User: The target is the flagellar protein FliT from a Vulcanimicrobiota bacterium, and the binder is a nanobody.

Target: MLPSDSPARSAALAEIGALESSCAELEAALQEHDWERLDTAIGTARRITHALEKELEREDLDRDEAFDDFVRERLERIHAIRDRQIVRLSAYHEELGERLKTFVKFKAYARSIGANSIPPRRAGLDSQQ

Starting nanobody: DVQLVESGGGSVQAGGSLRLSCAASGKSISSYTMGWFRQAPGKEREGVAAGFSETGSTYYADSVKGRFTVSLDNAENTVYLQMNSLKPEDTALYYCAAALFETESPLKPKLYFYWGQGTQVTVSS

Here is the predicted structure of the unmutated complex.
């Protein structure tokens, strides 16, 4: 990152950094099977993605090829991490896995989990998935 | 990375129809928001239609609603734009594009990081 970059470039890059940090938070929560922490982290990642969208749309953001290449590479790494986390999360907690999947896309894949609207189902995850 | 190749452009008389195709390779289109954009000479690139294969959700610019339909075929890894009731003002270079993250503004070109080369559509009166 160049020290003389515009405030708009700095703001966009800060949101990308926040998304990278959210991947680490999701990873930690997934390793600990802390479903409440995981659910909170998914919500945070969604808010950061929305903020990044606003920064990328700004008229005063000068987006040359080098800037876009830098942003694209970082977003691809984030996307790849999320793909792997979605697979792992769906194996452990189907509802949260579906919610993580949906924030990568524009439309929520809304599914009611079974008859019981309850916190994570750890026992079911251990047996099949 | 995804590569996008458009086809199906051409010349047609007003009132006619064309079907554009966008073949994707490298990654599945189900991993991206897919959009169609166009740019007429002397004008800025504008969003036309966008779609999400997993949910079937679609979005359209007001100028094309009811005339254009976006569809996605995951099995063929291809995005289509069916353009009916074409008008001279639809004349433009049409681009397929992919976005990397969830967005609430799917017709904004600044949110797309992968672009095809474009296919020309010319509508004569």
């Amino acid at each position: 990152m160049l020290p003389s970059d515009s405030p708009a470039r700095s703001a966009a890059l800060a949101e990308i950094g926040a998304l990278e940090s959210s991947c680490a938070e999701l990873e930690a929560a997934l390793q600990e099977h802390d479903w409440e922490r995981l659910d909170t982290a998914i919500g945070t990642a969604r808010r950061i993605t929305h903020a990044l969208e606003k920064e990328l749309e700004r008229e005063d953001l000068d987006r040359d090829e080098a800037f876009d290449d830098f942003v694209r590479e970082r977003l691809e790494r984030i996307h790849a991490i999320r793909d792997r986390q979605i697979v792992r999360l769906s194996a452990y907690h189907e509802e949260l896995g579906e919610r993580l999947k949906t924030f990568v896309k524009f439309k929520a894949y809304a599914r009611s989990i079974g008859a019981n609207s309850i916190p994570p189902r750890r026992a079911g995850l251990d047996s099949q998935q | 990375d995804v590569q996008l190749v458009e086809s199906g452009g051409g010349s047609v008389q007003a009132g006619g129809s064309l079907r554009l195709s966008c073949a994707a390779s490298g990654k599945s289109i189900s991993s991206y928001t897919m959009g169609w954009f166009r740019q007429a000479p002397g004008k800025e690139r504008e969003g036309v239609a966008a779609g999400f294969s997993e949910t079937g959700s679609t979005y359209y610019a007001d100028s094309v609603k009811g005339r254009f339909t976006v569809s996605l075929d995951n099995a063929e890894n291809t995005v289509y734009l069916q353009m009916n009731s074409l008008k001279p003002e639809d004349t433009a270079l049409y681009y397929c594009a992919a976005a990397l993250f969830e967005t609430e503004s799917p017709l904004k070109p600044k949110l797309y990081f992968y672009w095809g080369q474009g296919t020309q559509v010319t509508v004569s009166s």

Where is the site?

Advisor: It is a mostly helical surface where the target's Leu56, Val71 and Leu75 lie among charged residues, including Glu53, Glu57, Arg72 and Glu76. The nanobody covers it mainly with CDR3, helped by CDR1. Numbering is sequential along each chain, not by an antibody scheme. All structures and binding effects here are computed rather than measured.

User: How does Phe113Leu in the nanobody alter the interaction?

Advisor: The predicted interaction is greatly diminished. In CDR3, Phe113 rests against the target's Leu56, Asp68, Val71, Arg72 and Leu75. The mutant has no reliable placement, perhaps because leucine cannot fill that largely hydrophobic patch.

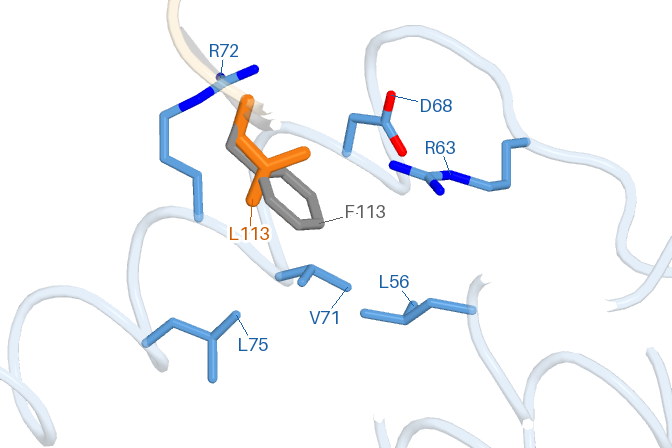
Phe113Leu, old side chain gray and new orange, with the target's Leu56, Val71, Arg72 and Leu75 in blue. Throughout, dashed lines are the polar contacts of just the one model drawn; some don't hold up in repeat predictions, and the text doesn't count them.

User: Does Ser57Tyr leave binding increased, decreased or unchanged?

Advisor: Essentially unchanged, by prediction. This CDR2 serine has no stable contact. Tyrosine meets the target's Ala108, Ser112 and Pro119 as the nanobody shifts, but the extra contact brings no evident benefit, so the starting design stays.

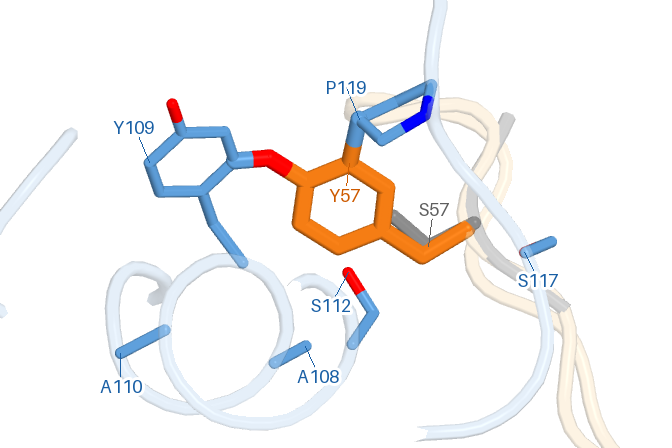
Ser57Tyr near the target's Ala108, Ser112 and Pro119, with the old binder overlaid on the new pose.

User: Is Phe101Trp likely to strengthen binding?

Advisor: Yes, that is the prediction, making this the best design so far. Phe101 in CDR3 touches the target's Thr49, Glu53, Leu56 and Leu75. Tryptophan keeps these, reaches Leu52 and hydrogen-bonds to Glu53, although the nanobody shifts and its Leu100 leaves the target's Arg72. A larger ring with an NH donor plausibly suits leucines bordered by an acid.

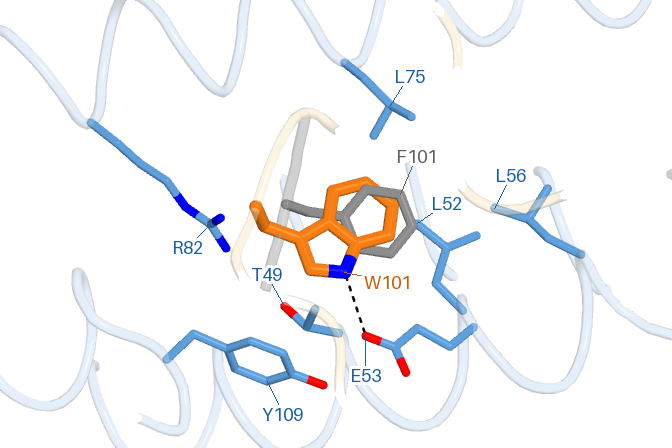
Phe101Trp among the target's Thr49, Leu52, Glu53 and Leu75, with the old binder overlaid on the new pose.

User: With Trp101 in place, what does Tyr114Arg do to the interaction?

Advisor: The modelled interaction is diminished, so CDR3 keeps Tyr114. Tyrosine lies against the target's Arg72 and hydrogen-bonds to Glu76. Arginine forms a salt bridge with Glu76 but brings positive charge beside Arg72, while the nanobody's Lys27 and Tyr32 lose their bonds to Glu76. These costs probably outweigh the new bridge.

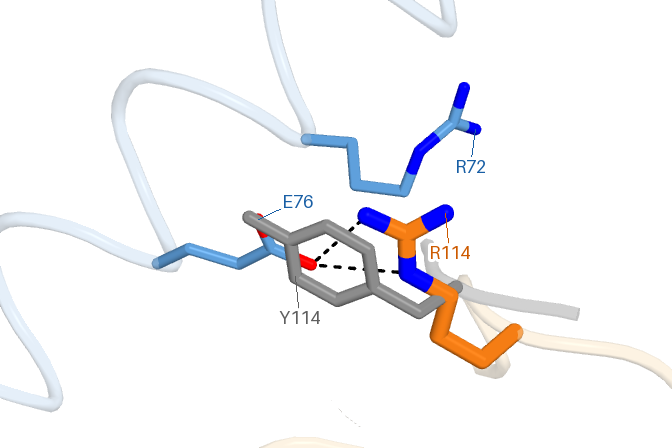
Tyr114Arg beside the target's Arg72 and Glu76.

User: How would you classify the effect of Lys110Leu?

Advisor: Predicted binding is sharply decreased. Lys110 in CDR3 lies along the target's Glu57 and makes a backbone hydrogen bond to Arg63. Leucine yields no dependable pose, possibly because it removes a positive charge beside that glutamate.

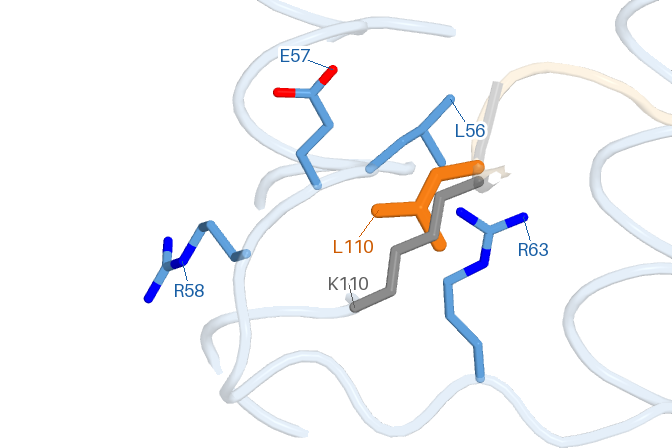
Lys110Leu overlaid on the earlier pose, near the target's Glu57, Arg58 and Arg63.

User: Should Leu100His strengthen binding?

Advisor: Yes, it is expected to, and it joins Trp101 in the best design so far. Leu100 in CDR3 touches the target's Leu75, Glu76 and His79. Histidine stays against Leu75 and His79 and hydrogen-bonds to Glu76, suggesting that a polar ring fits this partly polar spot.

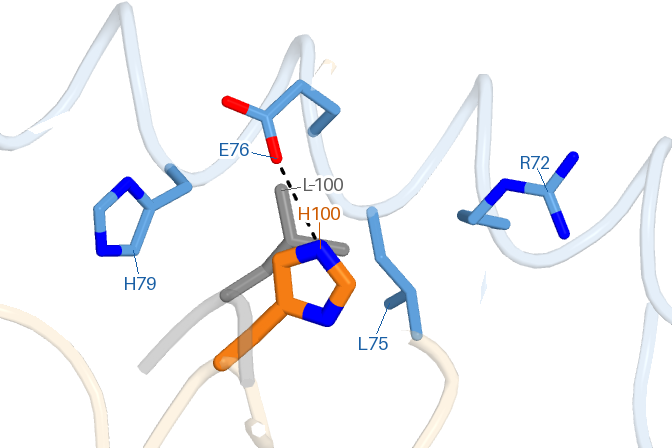
Leu100His with the target's Leu75, Glu76 and His79.

User: How do Glu102Trp and Lys110Trp together alter the interaction?

Advisor: It is greatly diminished in the prediction. In CDR3, Glu102 only grazes the target, whereas Lys110 engages the target's Glu57, Arg58 and Arg63. The mutant cannot be placed with confidence. Losing lysine may contribute, but the two swaps are not separated.

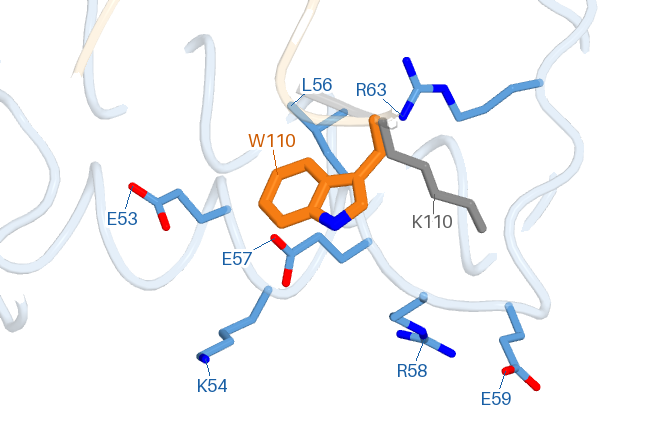
Lys110Trp overlaid on the earlier pose, near the target's Glu57, Arg58 and Arg63.

User: Does binding rise, fall or hold with Tyr32Ser?

Advisor: Computed binding falls steeply. Tyr32 in CDR1 hydrogen-bonds to the target's Glu76 and leans on His79. Serine, apparently too short, holds neither. The nanobody shifts, and its His100 also loses the hydrogen bond to Glu76.

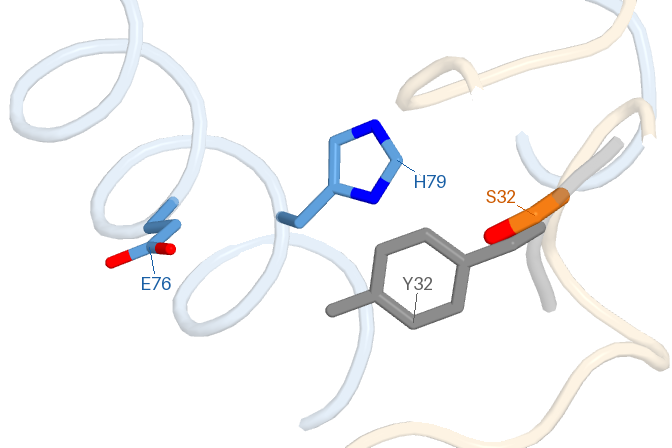
Tyr32Ser with the target's Glu76 and His79.

User: Is Thr103Asp likely to strengthen binding?

Advisor: No, it is predicted to weaken it greatly. Thr103 in CDR3 sits against the target's Glu53, and the mutant has no convincing pose. Repulsion between neighbouring carboxylates is a plausible cause.

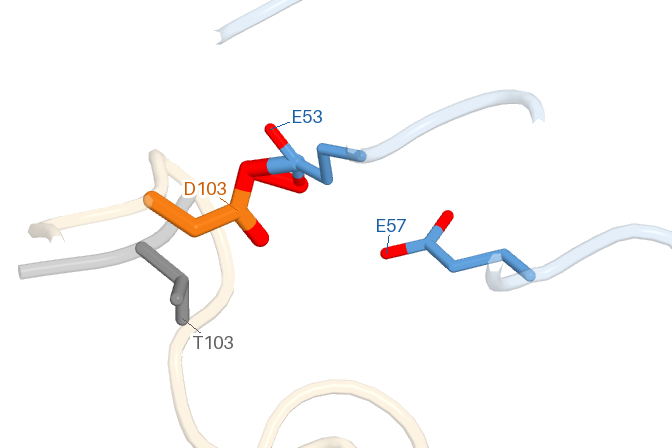
Thr103Asp near the target's Glu53 and Glu57.

User: What happens to the interaction with Phe52Trp plus Lys110Val?

Advisor: The modelled interaction is much diminished. Phe52 in CDR2 just brushes the target's Arg111, and tryptophan finds no lasting contact. Val110 keeps the target's Glu57 and Arg63 and adds Leu56, but loses lysine's hydrogen bond to the Arg58 backbone. The nanobody's Trp101 and Thr103 also let go of the target's Glu53. Neither swap can be blamed alone.

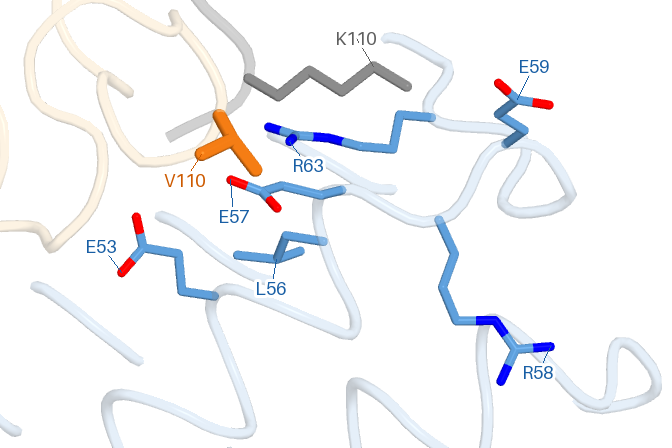
Lys110Val with the target's Leu56, Glu57, Arg58 and Arg63.

User: Is binding increased, decreased or unchanged by Glu54Leu with Thr103Leu?

Advisor: Increased, by prediction, and both enter the best design so far. Position 54 in CDR2 has no stable contact before or after, and Leu103 touches the target's Glu53 as threonine does. Elsewhere, the nanobody's His100 and Lys108 gain packing against the target's Glu76 and Glu57, respectively. The swaps' own contacts do not explain the gain, and neither earns sole credit.

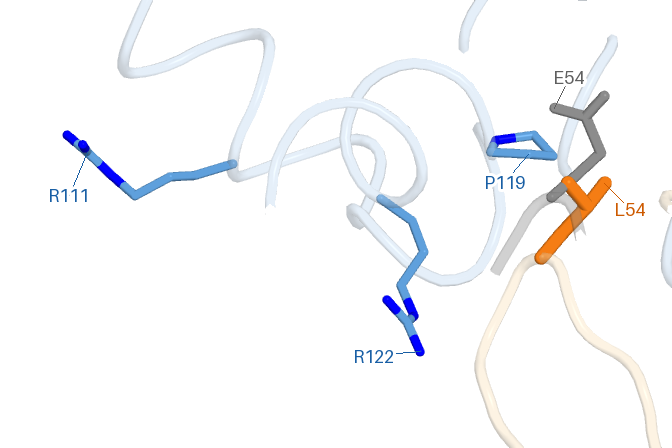
Glu54Leu with the target's Arg111, Pro119 and Arg122.

User: Would Tyr32Leu strengthen binding?

Advisor: No, expected binding is far weaker. Tyr32 now hydrogen-bonds to the target's Glu76 and His79, while leucine makes no steady contact. The pose moves, and the nanobody's Lys27 and His100 lose their bonds to Glu76. Hydrophobic bulk alone seems insufficient here.

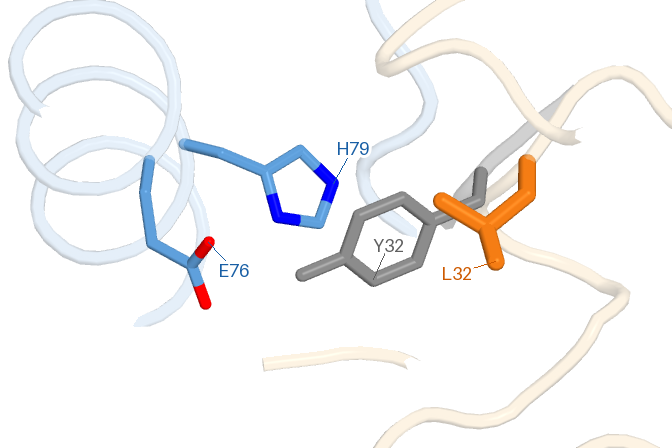
Tyr32Leu with the target's Glu76 and His79.

User: How does Leu54Gln alter the interaction?

Advisor: It leaves the predicted interaction about the same, so Leu54 stays. Neither side chain holds onto the target. This tolerance hints that Leu103 matters more in the earlier pair, though removing the charge of Glu54 could also count.

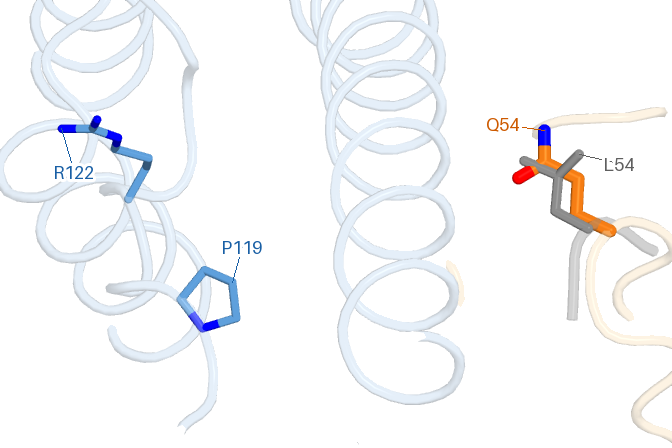
Leu54Gln with the target's Pro119 and Arg122.

User: How would you classify Gly56Glu?

Advisor: Computed binding is roughly unchanged, and the swap is not kept. This CDR2 position makes no lasting target contact with either residue, so the added charge probably has little to act on.

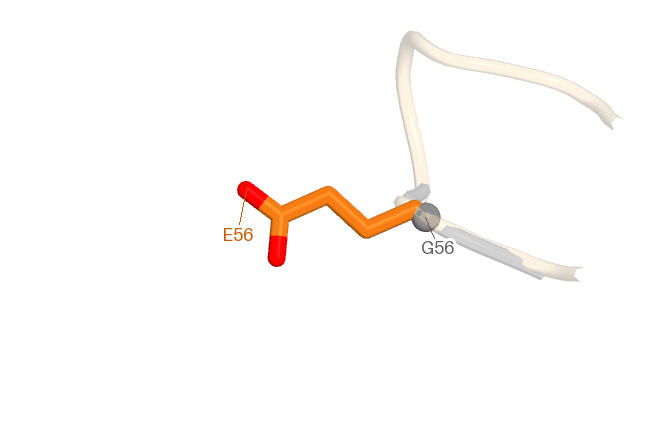
Gly56Glu, with the old binder overlaid on the new pose and no target residue close enough to draw.

User: Is Tyr32Asp likely to strengthen binding?

Advisor: No, it is predicted to weaken it severely. Tyrosine's bonds to the target's Glu76 and His79 give way to a glancing touch on His79. The nanobody shifts, gaining hydrogen bonds elsewhere but losing its Lys27 salt bridge and the bonds from its Ser31 to the target's His79 and Asp83. Like serine and leucine, aspartate lacks tyrosine's reach, and Glu76 may also repel it.

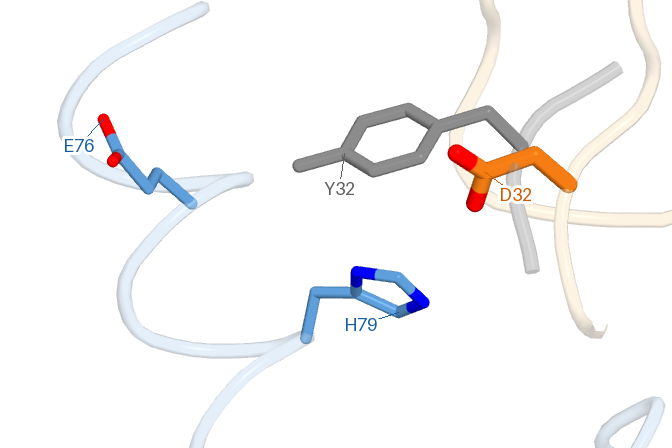
Tyr32Asp with the target's Glu76 and His79.

User: What does Lys110Arg do to the interaction?

Advisor: The modelled interaction is essentially unaltered, so lysine stays. Arginine keeps the backbone bond to the target's Arg63 and trades packing on Glu57 for hydrogen bonds to the backbones of Leu56, Arg58 and Leu61. Lying against the like-charged Arg63 may offset these. Set beside the hydrophobic replacements, this suggests a preference for a long, positive side chain.

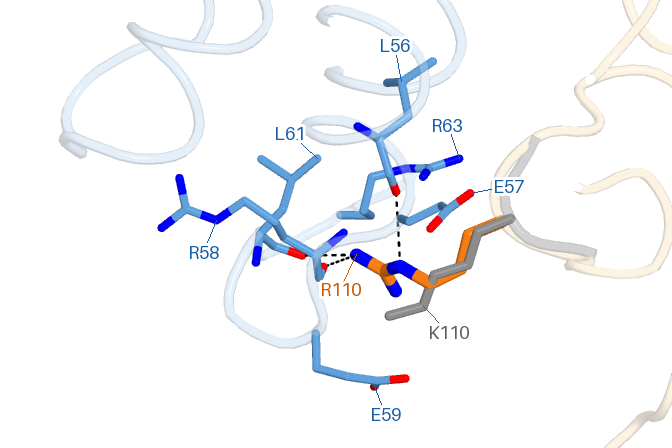
Lys110Arg with the target's Leu56, Arg58, Leu61 and Arg63.

User: Which design is best overall?

Advisor: The one carrying Glu54Leu, Leu100His, Phe101Trp and Thr103Leu. It is predicted to bind far better than the starting nanobody, with a confidently modelled interface.

Final nanobody: DVQLVESGGGSVQAGGSLRLSCAASGKSISSYTMGWFRQAPGKEREGVAAGFSLTGSTYYADSVKGRFTVSLDNAENTVYLQMNSLKPEDTALYYCAAAHWELESPLKPKLYFYWGQGTQVTVSS

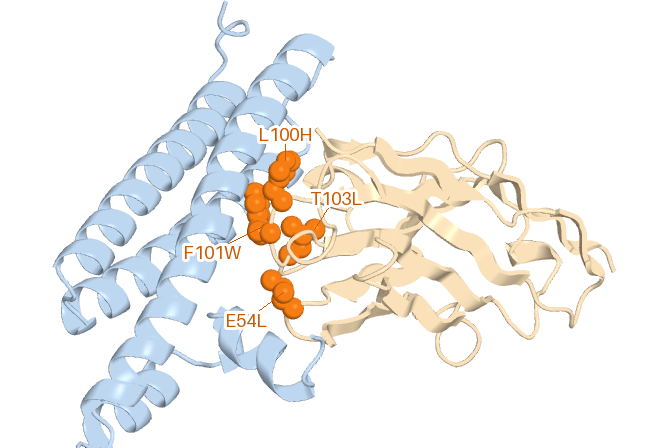
The whole final complex, target pale blue and nanobody pale orange, with side chains that differ from the start as orange spheres.

User: What does this target want from a binder?

Advisor: The predictions favor large aromatics in CDR3 over the target's exposed leucines: Phe113, and Trp101, which also bonds to the target's Glu53. Around the target's Glu76 they favor hydrogen-bonding rings, namely the nanobody's Tyr32, His100 and Tyr114, supported by a salt bridge from Lys27. Binder position 110 does best with lysine or arginine, and position 103 with an uncharged residue such as leucine. Single swaps at CDR2 positions 54, 56 and 57 make little difference.

In the nanobody, the predictions argue against shrinking Tyr32 or Phe113, making position 110 hydrophobic, or putting a charge next to a like charge on the target with Asp103 or Arg114.